The target is lactoylglutathione lyase.

Target sequence: MIQGVQVVGLYVRNQDEALAFYVDKLGFRVHTDVRNGDYRWLTVQHPDQPSFQLGLFTPGPPVHDAATAQTLQAAVAKGAMPPLVLAVADCRAAHERMCARGVEFTQEPIDRYGTVDAGFRDPSGNGWKMIEARRQG

Starting binder sequence: GKFTLRVNADTPEEVLRTLITMFSYLKSAFERSGDKTPEMKKEFKKLKKQAYKAFRDIRRNVKEGKYKNPEEAQKDFEKRMN

Nothing here has been tested experimentally; all structures and effects on binding are computed predictions.

## Variant 1: positions 22 and 29

Two binder mutations are made, methionine 22 to isoleucine and alanine 29 to methionine. Both sit in the first helix, where Met22 rests against target Val34 and Trp41, and Ala29 against target Val63.

In predicted binding, the variant is essentially unchanged, so the starting design is kept. Met29 still meets target Val63, but Ile22 touches only target Trp41, and binder Thr18 loses target Thr32. These small packing changes appear tolerable.

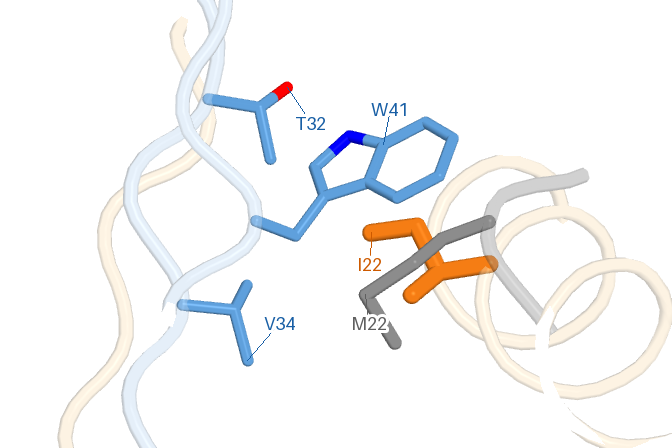
Methionine 22 to isoleucine, with the old side chain gray, the new one orange, and target Thr32, Val34 and Trp41 blue. Each close-up shows one of several predicted models, with close polar atoms joined by dashes; some don't hold up in repeat predictions, and the text doesn't count them.

## Variant 2: positions 8 and 22

This variant changes asparagine 8 to leucine and methionine 22 to leucine. The binder's loop residue Asn8 lies against target His31, their backbones hydrogen-bonded, while Met22 touches target Val34 and Trp41.

According to the model, the pair probably impairs recognition of the target, and it is discarded. The old contacts persist, and Leu8 adds target Arg29, so lost contacts do not explain the decline.

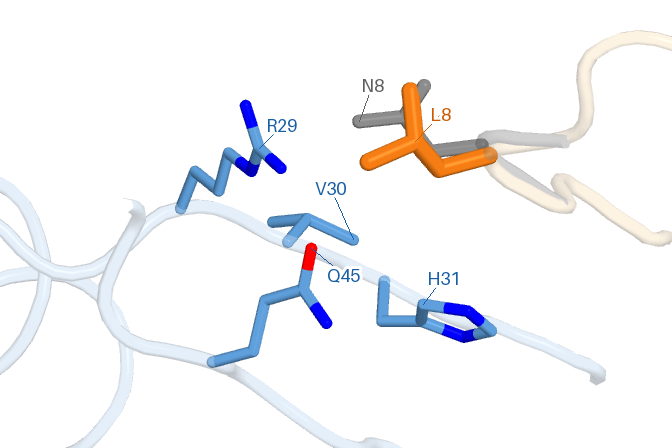
Asparagine 8 to leucine, with target Arg29, Val30, His31 and Gln45.

## Variant 3: positions 3 and 30

The mutations are phenylalanine 3 to methionine and phenylalanine 30 to methionine. Binder Phe3, in a loop, touches target Val34 and Asn36, and the helical Phe30 meets target Pro62.

With both installed, the binder is expected to prove roughly equivalent, and neither is retained. The methionines reach the same partners, suggesting that neither contact requires an aromatic ring.

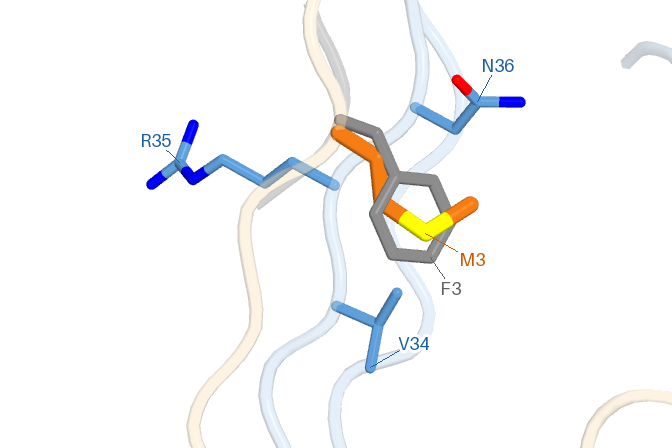
Phenylalanine 3 to methionine, with target Val34, Arg35 and Asn36.

## Variant 4: positions 2 and 18

Lysine 2 to glutamate accompanies threonine 18 to serine. The binder's loop residue Lys2 only grazes target Arg35, Asn36 and Gly37, while Thr18 in the first helix rests on target Thr32.

Modelled binding is about the same, and the starting design stays. Glu2 remains peripheral, which may be why reversing the charge matters little. Ser18 keeps a hydroxyl but only brushes target His31 and Thr32.

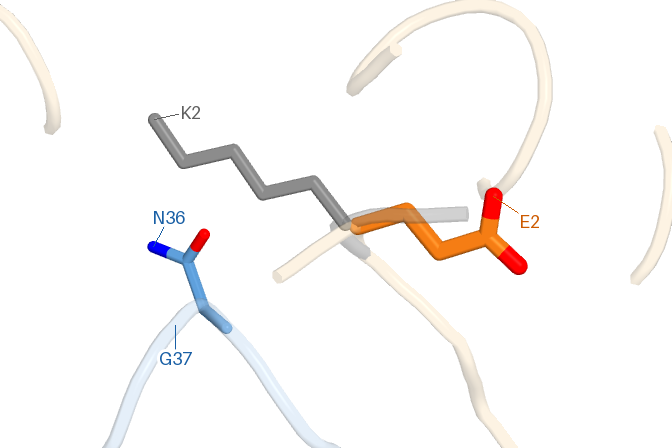
Lysine 2 to glutamate, with target Asn36 and Gly37.

## Variant 5: positions 8 and 22

Here the mutations are asparagine 8 to aspartate and methionine 22 to phenylalanine. Binder Asn8 bonds to the backbone of target His31, and Met22 lies on target Val34 and Trp41.

The model indicates that recognition is probably severely impaired, and both are dropped. Yet Asp8 gains a salt bridge to target Arg29 and further hydrogen bonding to His31, Phe22 adds target Tyr39, and binder Leu26 reaches target Pro62. These gains leave the loss unexplained.

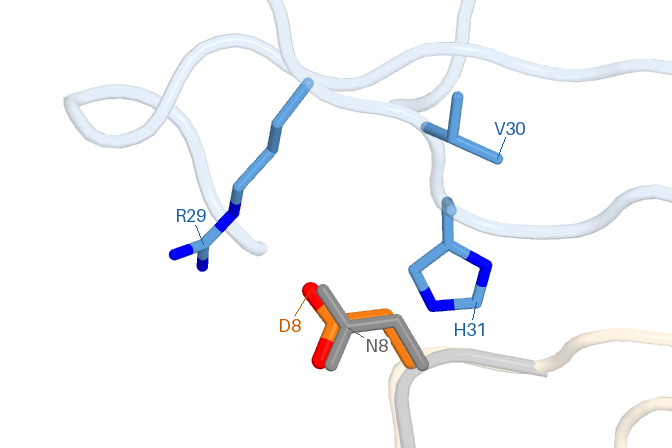
Asparagine 8 to aspartate, with target Arg29, Val30 and His31.

## Variant 6: positions 22 and 30

The binder's first helix receives methionine 22 to lysine and phenylalanine 30 to methionine. Met22 covers target Val34 and Trp41, and Phe30 touches target Pro62.

With these in place, the binder is predicted to be far inferior and is set aside. The model cannot place it reliably on the target. Since Met30 is tolerated in variant 3, the likelier cause is Lys22, which would bring a charge to a hydrophobic patch.

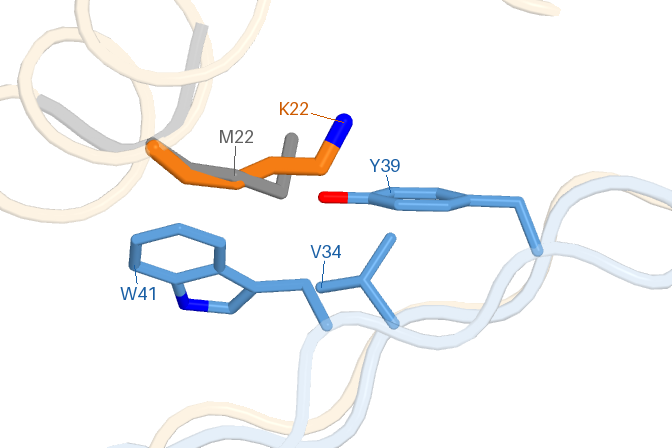
Methionine 22 to lysine, with target Val34, Tyr39 and Trp41.

## Variant 7: positions 4 and 25

Threonine 4 to histidine is combined with tyrosine 25 to leucine. Thr4 in the binder's strand pairs with the backbone of target Arg35, and the helical Tyr25 contacts target Trp41 and Phe57.

In terms of computed binding, the variant is impaired, so it is not kept. His4 preserves the backbone bond, whereas Leu25 keeps target Trp41 but loses Phe57. Leucine may be too short to span these aromatic residues, although its effect is not isolated.

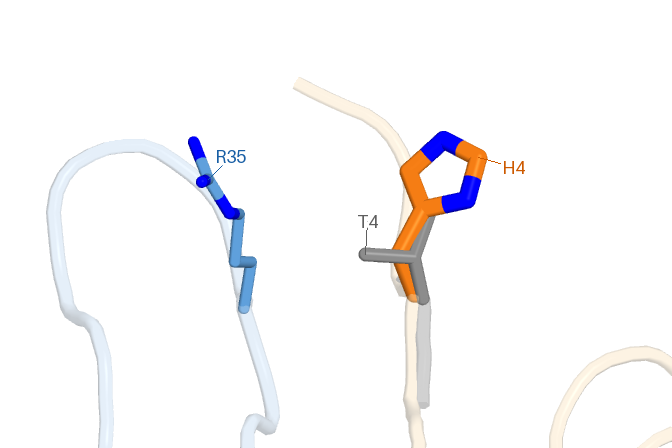
Threonine 4 to histidine, with target Arg35.

## Variant 8: positions 7 and 26

This variant changes valine 7 to alanine and leucine 26 to phenylalanine. Val7 in the binder's strand skims target His31 and Thr32, while the helical Leu26 leans on target Tyr39.

By the model's account, the pair probably harms recognition greatly, and it is rejected. Ala7 remains marginal, and Phe26 adds target Pro62 and Val63. The contacts offer no explanation, though alanine might weaken the strand or phenylalanine crowd the helix.

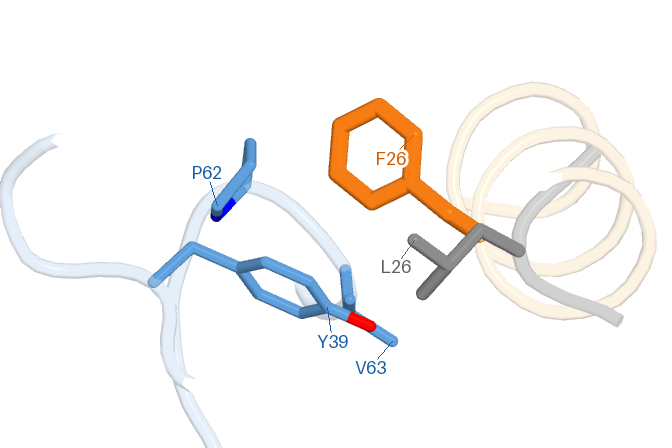
Leucine 26 to phenylalanine, with target Tyr39, Pro62 and Val63.

## Variant 9: positions 6 and 35

The mutations are arginine 6 to tyrosine and aspartate 35 to serine. Arg6 in the binder's strand pairs with the backbone of target Asp33, and the loop residue Asp35 sits against the like-charged target Asp65.

With both installed, the binder is expected to prove superior, and it becomes the best design so far. Tyr6 keeps the backbone bond and adds packing against target Val30 and His31, while Ser35 hardly contacts target Asp65. Added packing, relief of charge repulsion or both could be responsible.

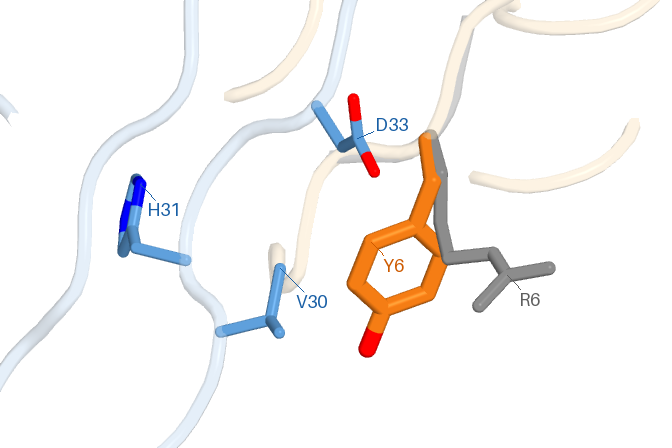
Arginine 6 to tyrosine, with target Val30, His31 and Asp33.

## Variant 10: positions 3 and 8

The updated binder receives phenylalanine 3 to methionine and asparagine 8 to isoleucine. Phe3 touches target Val34 and Asn36, and Asn8 both packs and hydrogen-bonds with target His31.

Predicted binding is weaker, and neither mutation is carried forward. Met3 keeps its partners, while Ile8 retains backbone pairing with target His31 but loses the additional hydrogen bonding to it. Because Met3 is tolerated in variant 3, suspicion falls on replacing Asn8, which may suit the shape of this loop.

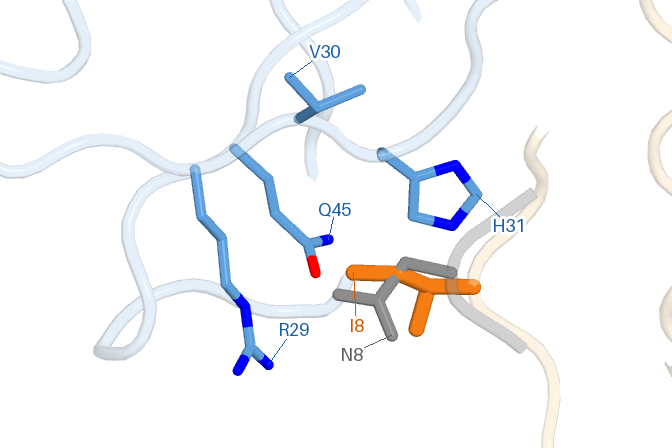
Asparagine 8 to isoleucine, with target Arg29, Val30, His31 and Gln45.

## Variant 11: positions 22 and 29

Methionine 22 to tryptophan is paired with alanine 29 to serine. Binder Met22 contacts target Val34 and Trp41, and Ala29 contacts target Val63.

According to the model, the pair probably enhances recognition, giving a new best design so far. Both positions keep their partners, and Trp22 also packs against and hydrogen-bonds to target Tyr39. Binder Leu26 and Ser33 gain packing with target Pro62 and Val63, respectively. The indole plausibly helps by combining a broad hydrophobic face with a hydrogen-bond donor that phenylalanine lacks, though Ser29 may contribute.

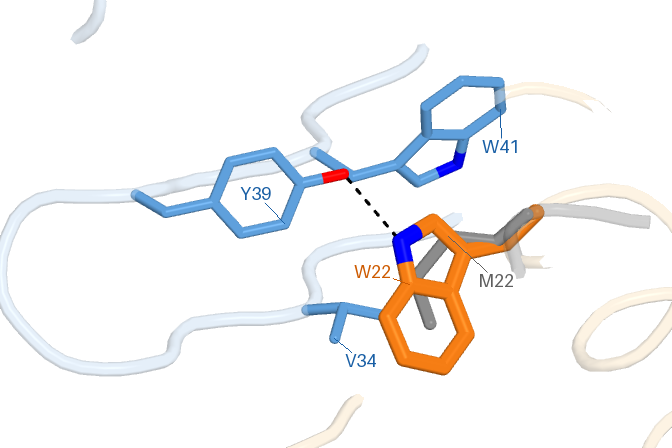
Methionine 22 to tryptophan, with target Val34, Tyr39 and Trp41.

## Variant 12: positions 6 and 22

The mutations are tyrosine 6 to asparagine and tryptophan 22 to methionine. Binder Tyr6 covers target Val30 and His31 and pairs with Asp33, while Trp22 engages target Val34, Tyr39 and Trp41.

So mutated, the binder is predicted to be far inferior and is discarded. Asn6 keeps only the backbone bond, and Met22 loses target Tyr39. In the binder's second helix, Met40 leaves target His64 and Asp65, and Phe44 leaves target Pro62. Removing both aromatic side chains thus appears to loosen the wider interface.

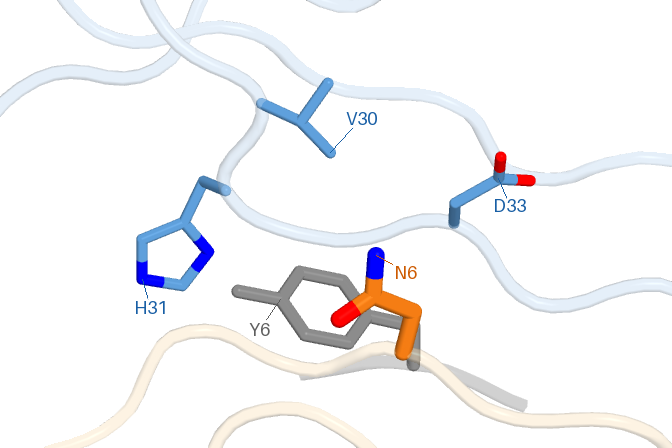
Tyrosine 6 to asparagine, with target Val30, His31 and Asp33.

## Variant 13: positions 19 and 30

The binder's first helix receives leucine 19 to valine and phenylalanine 30 to histidine. Leu19 scarcely reaches target Val34, and Phe30 rests on target Pro62.

In predicted binding, the variant is improved, and it becomes the best design so far. Val19 has no persistent target contact, while His30 hydrogen-bonds to the backbone of target Pro62. Binder Ser35 now bonds to target His64 and the Asp65 backbone and touches Thr68. A polar ring may seat the binder better along this target loop, although Val19 could act indirectly.

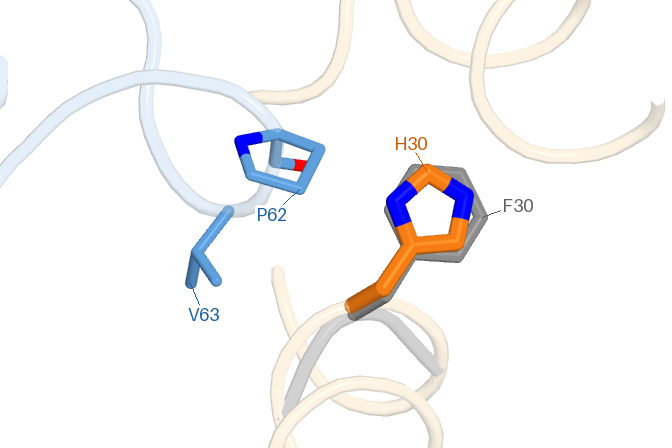
Phenylalanine 30 to histidine, with target Pro62 and Val63.

## Variant 14: positions 35 and 44

Serine 35 to methionine accompanies phenylalanine 44 to aspartate. Binder Ser35 engages target His64, Asp65 and Thr68, and Phe44 in the second helix lies against target Pro62.

The model suggests that recognition probably suffers badly, so both are dropped. Met35 merely rests on target Asp65, and Asp44 makes no lasting contact. Binder Trp22 and Tyr25 also lose target Tyr39 and Phe57, respectively. The lost serine hydrogen bonds, a charge replacing a hydrophobic contact, or both may shift the binder.

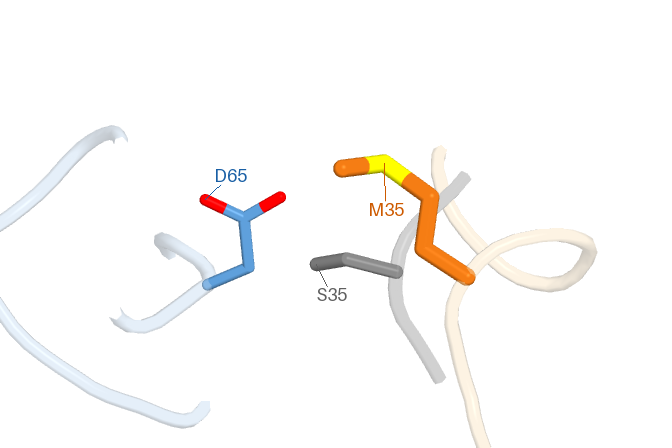
Serine 35 to methionine beside target Asp65, with the old binder superimposed on the new pose.

## Variant 15: positions 14 and 18

This variant changes glutamate 14 to serine and threonine 18 to valine in the binder's first helix. Glu14 has no stable target contact, and Thr18 touches target Thr32.

With the pair installed, the binder is expected to prove much poorer, and it is not kept. Ser14 remains out of contact and Val18 still meets target Thr32, so the contacts do not explain this. The tolerance of Ser18 in variant 4 hints that the hydroxyl matters, but Glu14 might instead stabilize the helix.

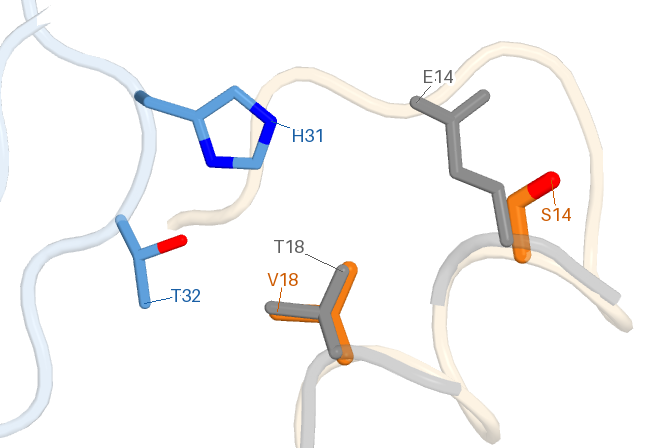
Threonine 18 to valine and glutamate 14 to serine, with target His31 and Thr32.

## Variant 16: positions 3 and 6

Phenylalanine 3 to tryptophan is combined with tyrosine 6 to asparagine. Binder Phe3 touches target Val34 and Asn36, while Tyr6 covers target Val30 and His31 and pairs with Asp33.

Computed binding is essentially unchanged, and the best design so far stands. Asn6 again keeps only its backbone bond, whereas Trp3 adds target Arg35 and Tyr39. The gain may offset the loss, or the Tyr6 ring may matter little, which would implicate removal of Trp22 in variant 12.

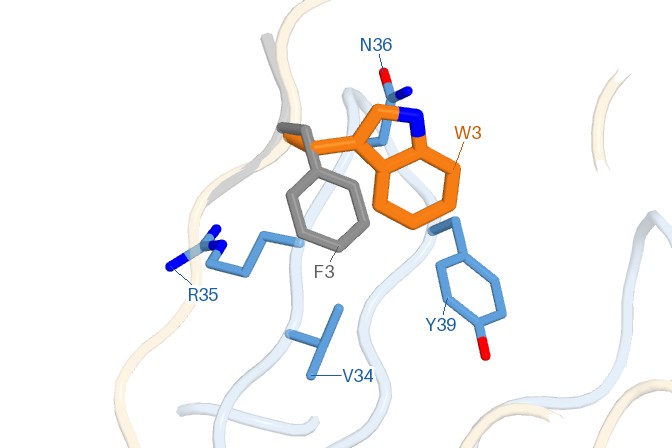
Phenylalanine 3 to tryptophan, with target Val34, Arg35, Asn36 and Tyr39.

## The resulting design

The best design overall is variant 13, which is predicted to bind far better than the start, through a confidently modelled interface. It carries Tyr6, Val19, Trp22, Ser29, His30 and Ser35.

Final binder sequence: GKFTLYVNADTPEEVLRTVITWFSYLKSSHERSGSKTPEMKKEFKKLKKQAYKAFRDIRRNVKEGKYKNPEEAQKDFEKRMN

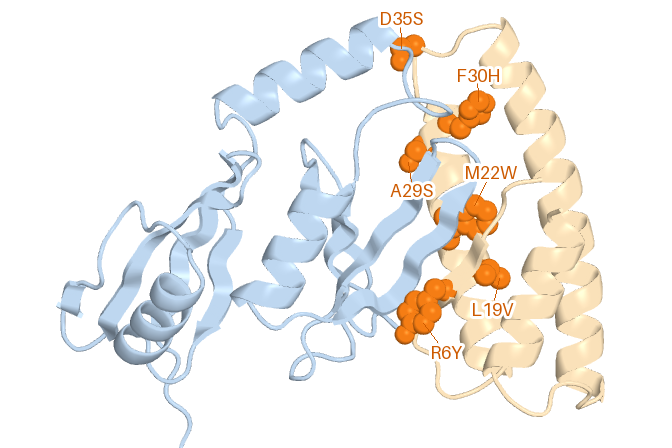
The final complex, with the target pale blue, the binder pale orange, and side chains that differ from the start as orange spheres.

The predictions favor a binder whose backbone at positions 4, 6 and 8 pairs with target Arg35, Asp33 and His31, supported by hydrophobic packing from position 3 and perhaps tyrosine at 6. In the first helix, they favor tryptophan at 22 against target Val34, Tyr39 and Trp41, tyrosine at 25 to reach target Phe57, and leucine at 26. Along the target loop from Pro61 to Asp65, they favor hydrogen bonding from binder His30, Ser33 and Ser35, backed by hydrophobic Met40 and Phe44.

Because the mutations come in pairs, each single-residue preference remains an inference. With that caveat, the predictions argue against a charge at binder position 22 or 44, an acidic or long side chain at 35, replacement of Asn8, and loss of the hydroxyl at 18. They also warn against judging a design by added contacts alone, since variants that touch more of the target can be predicted to bind much worse.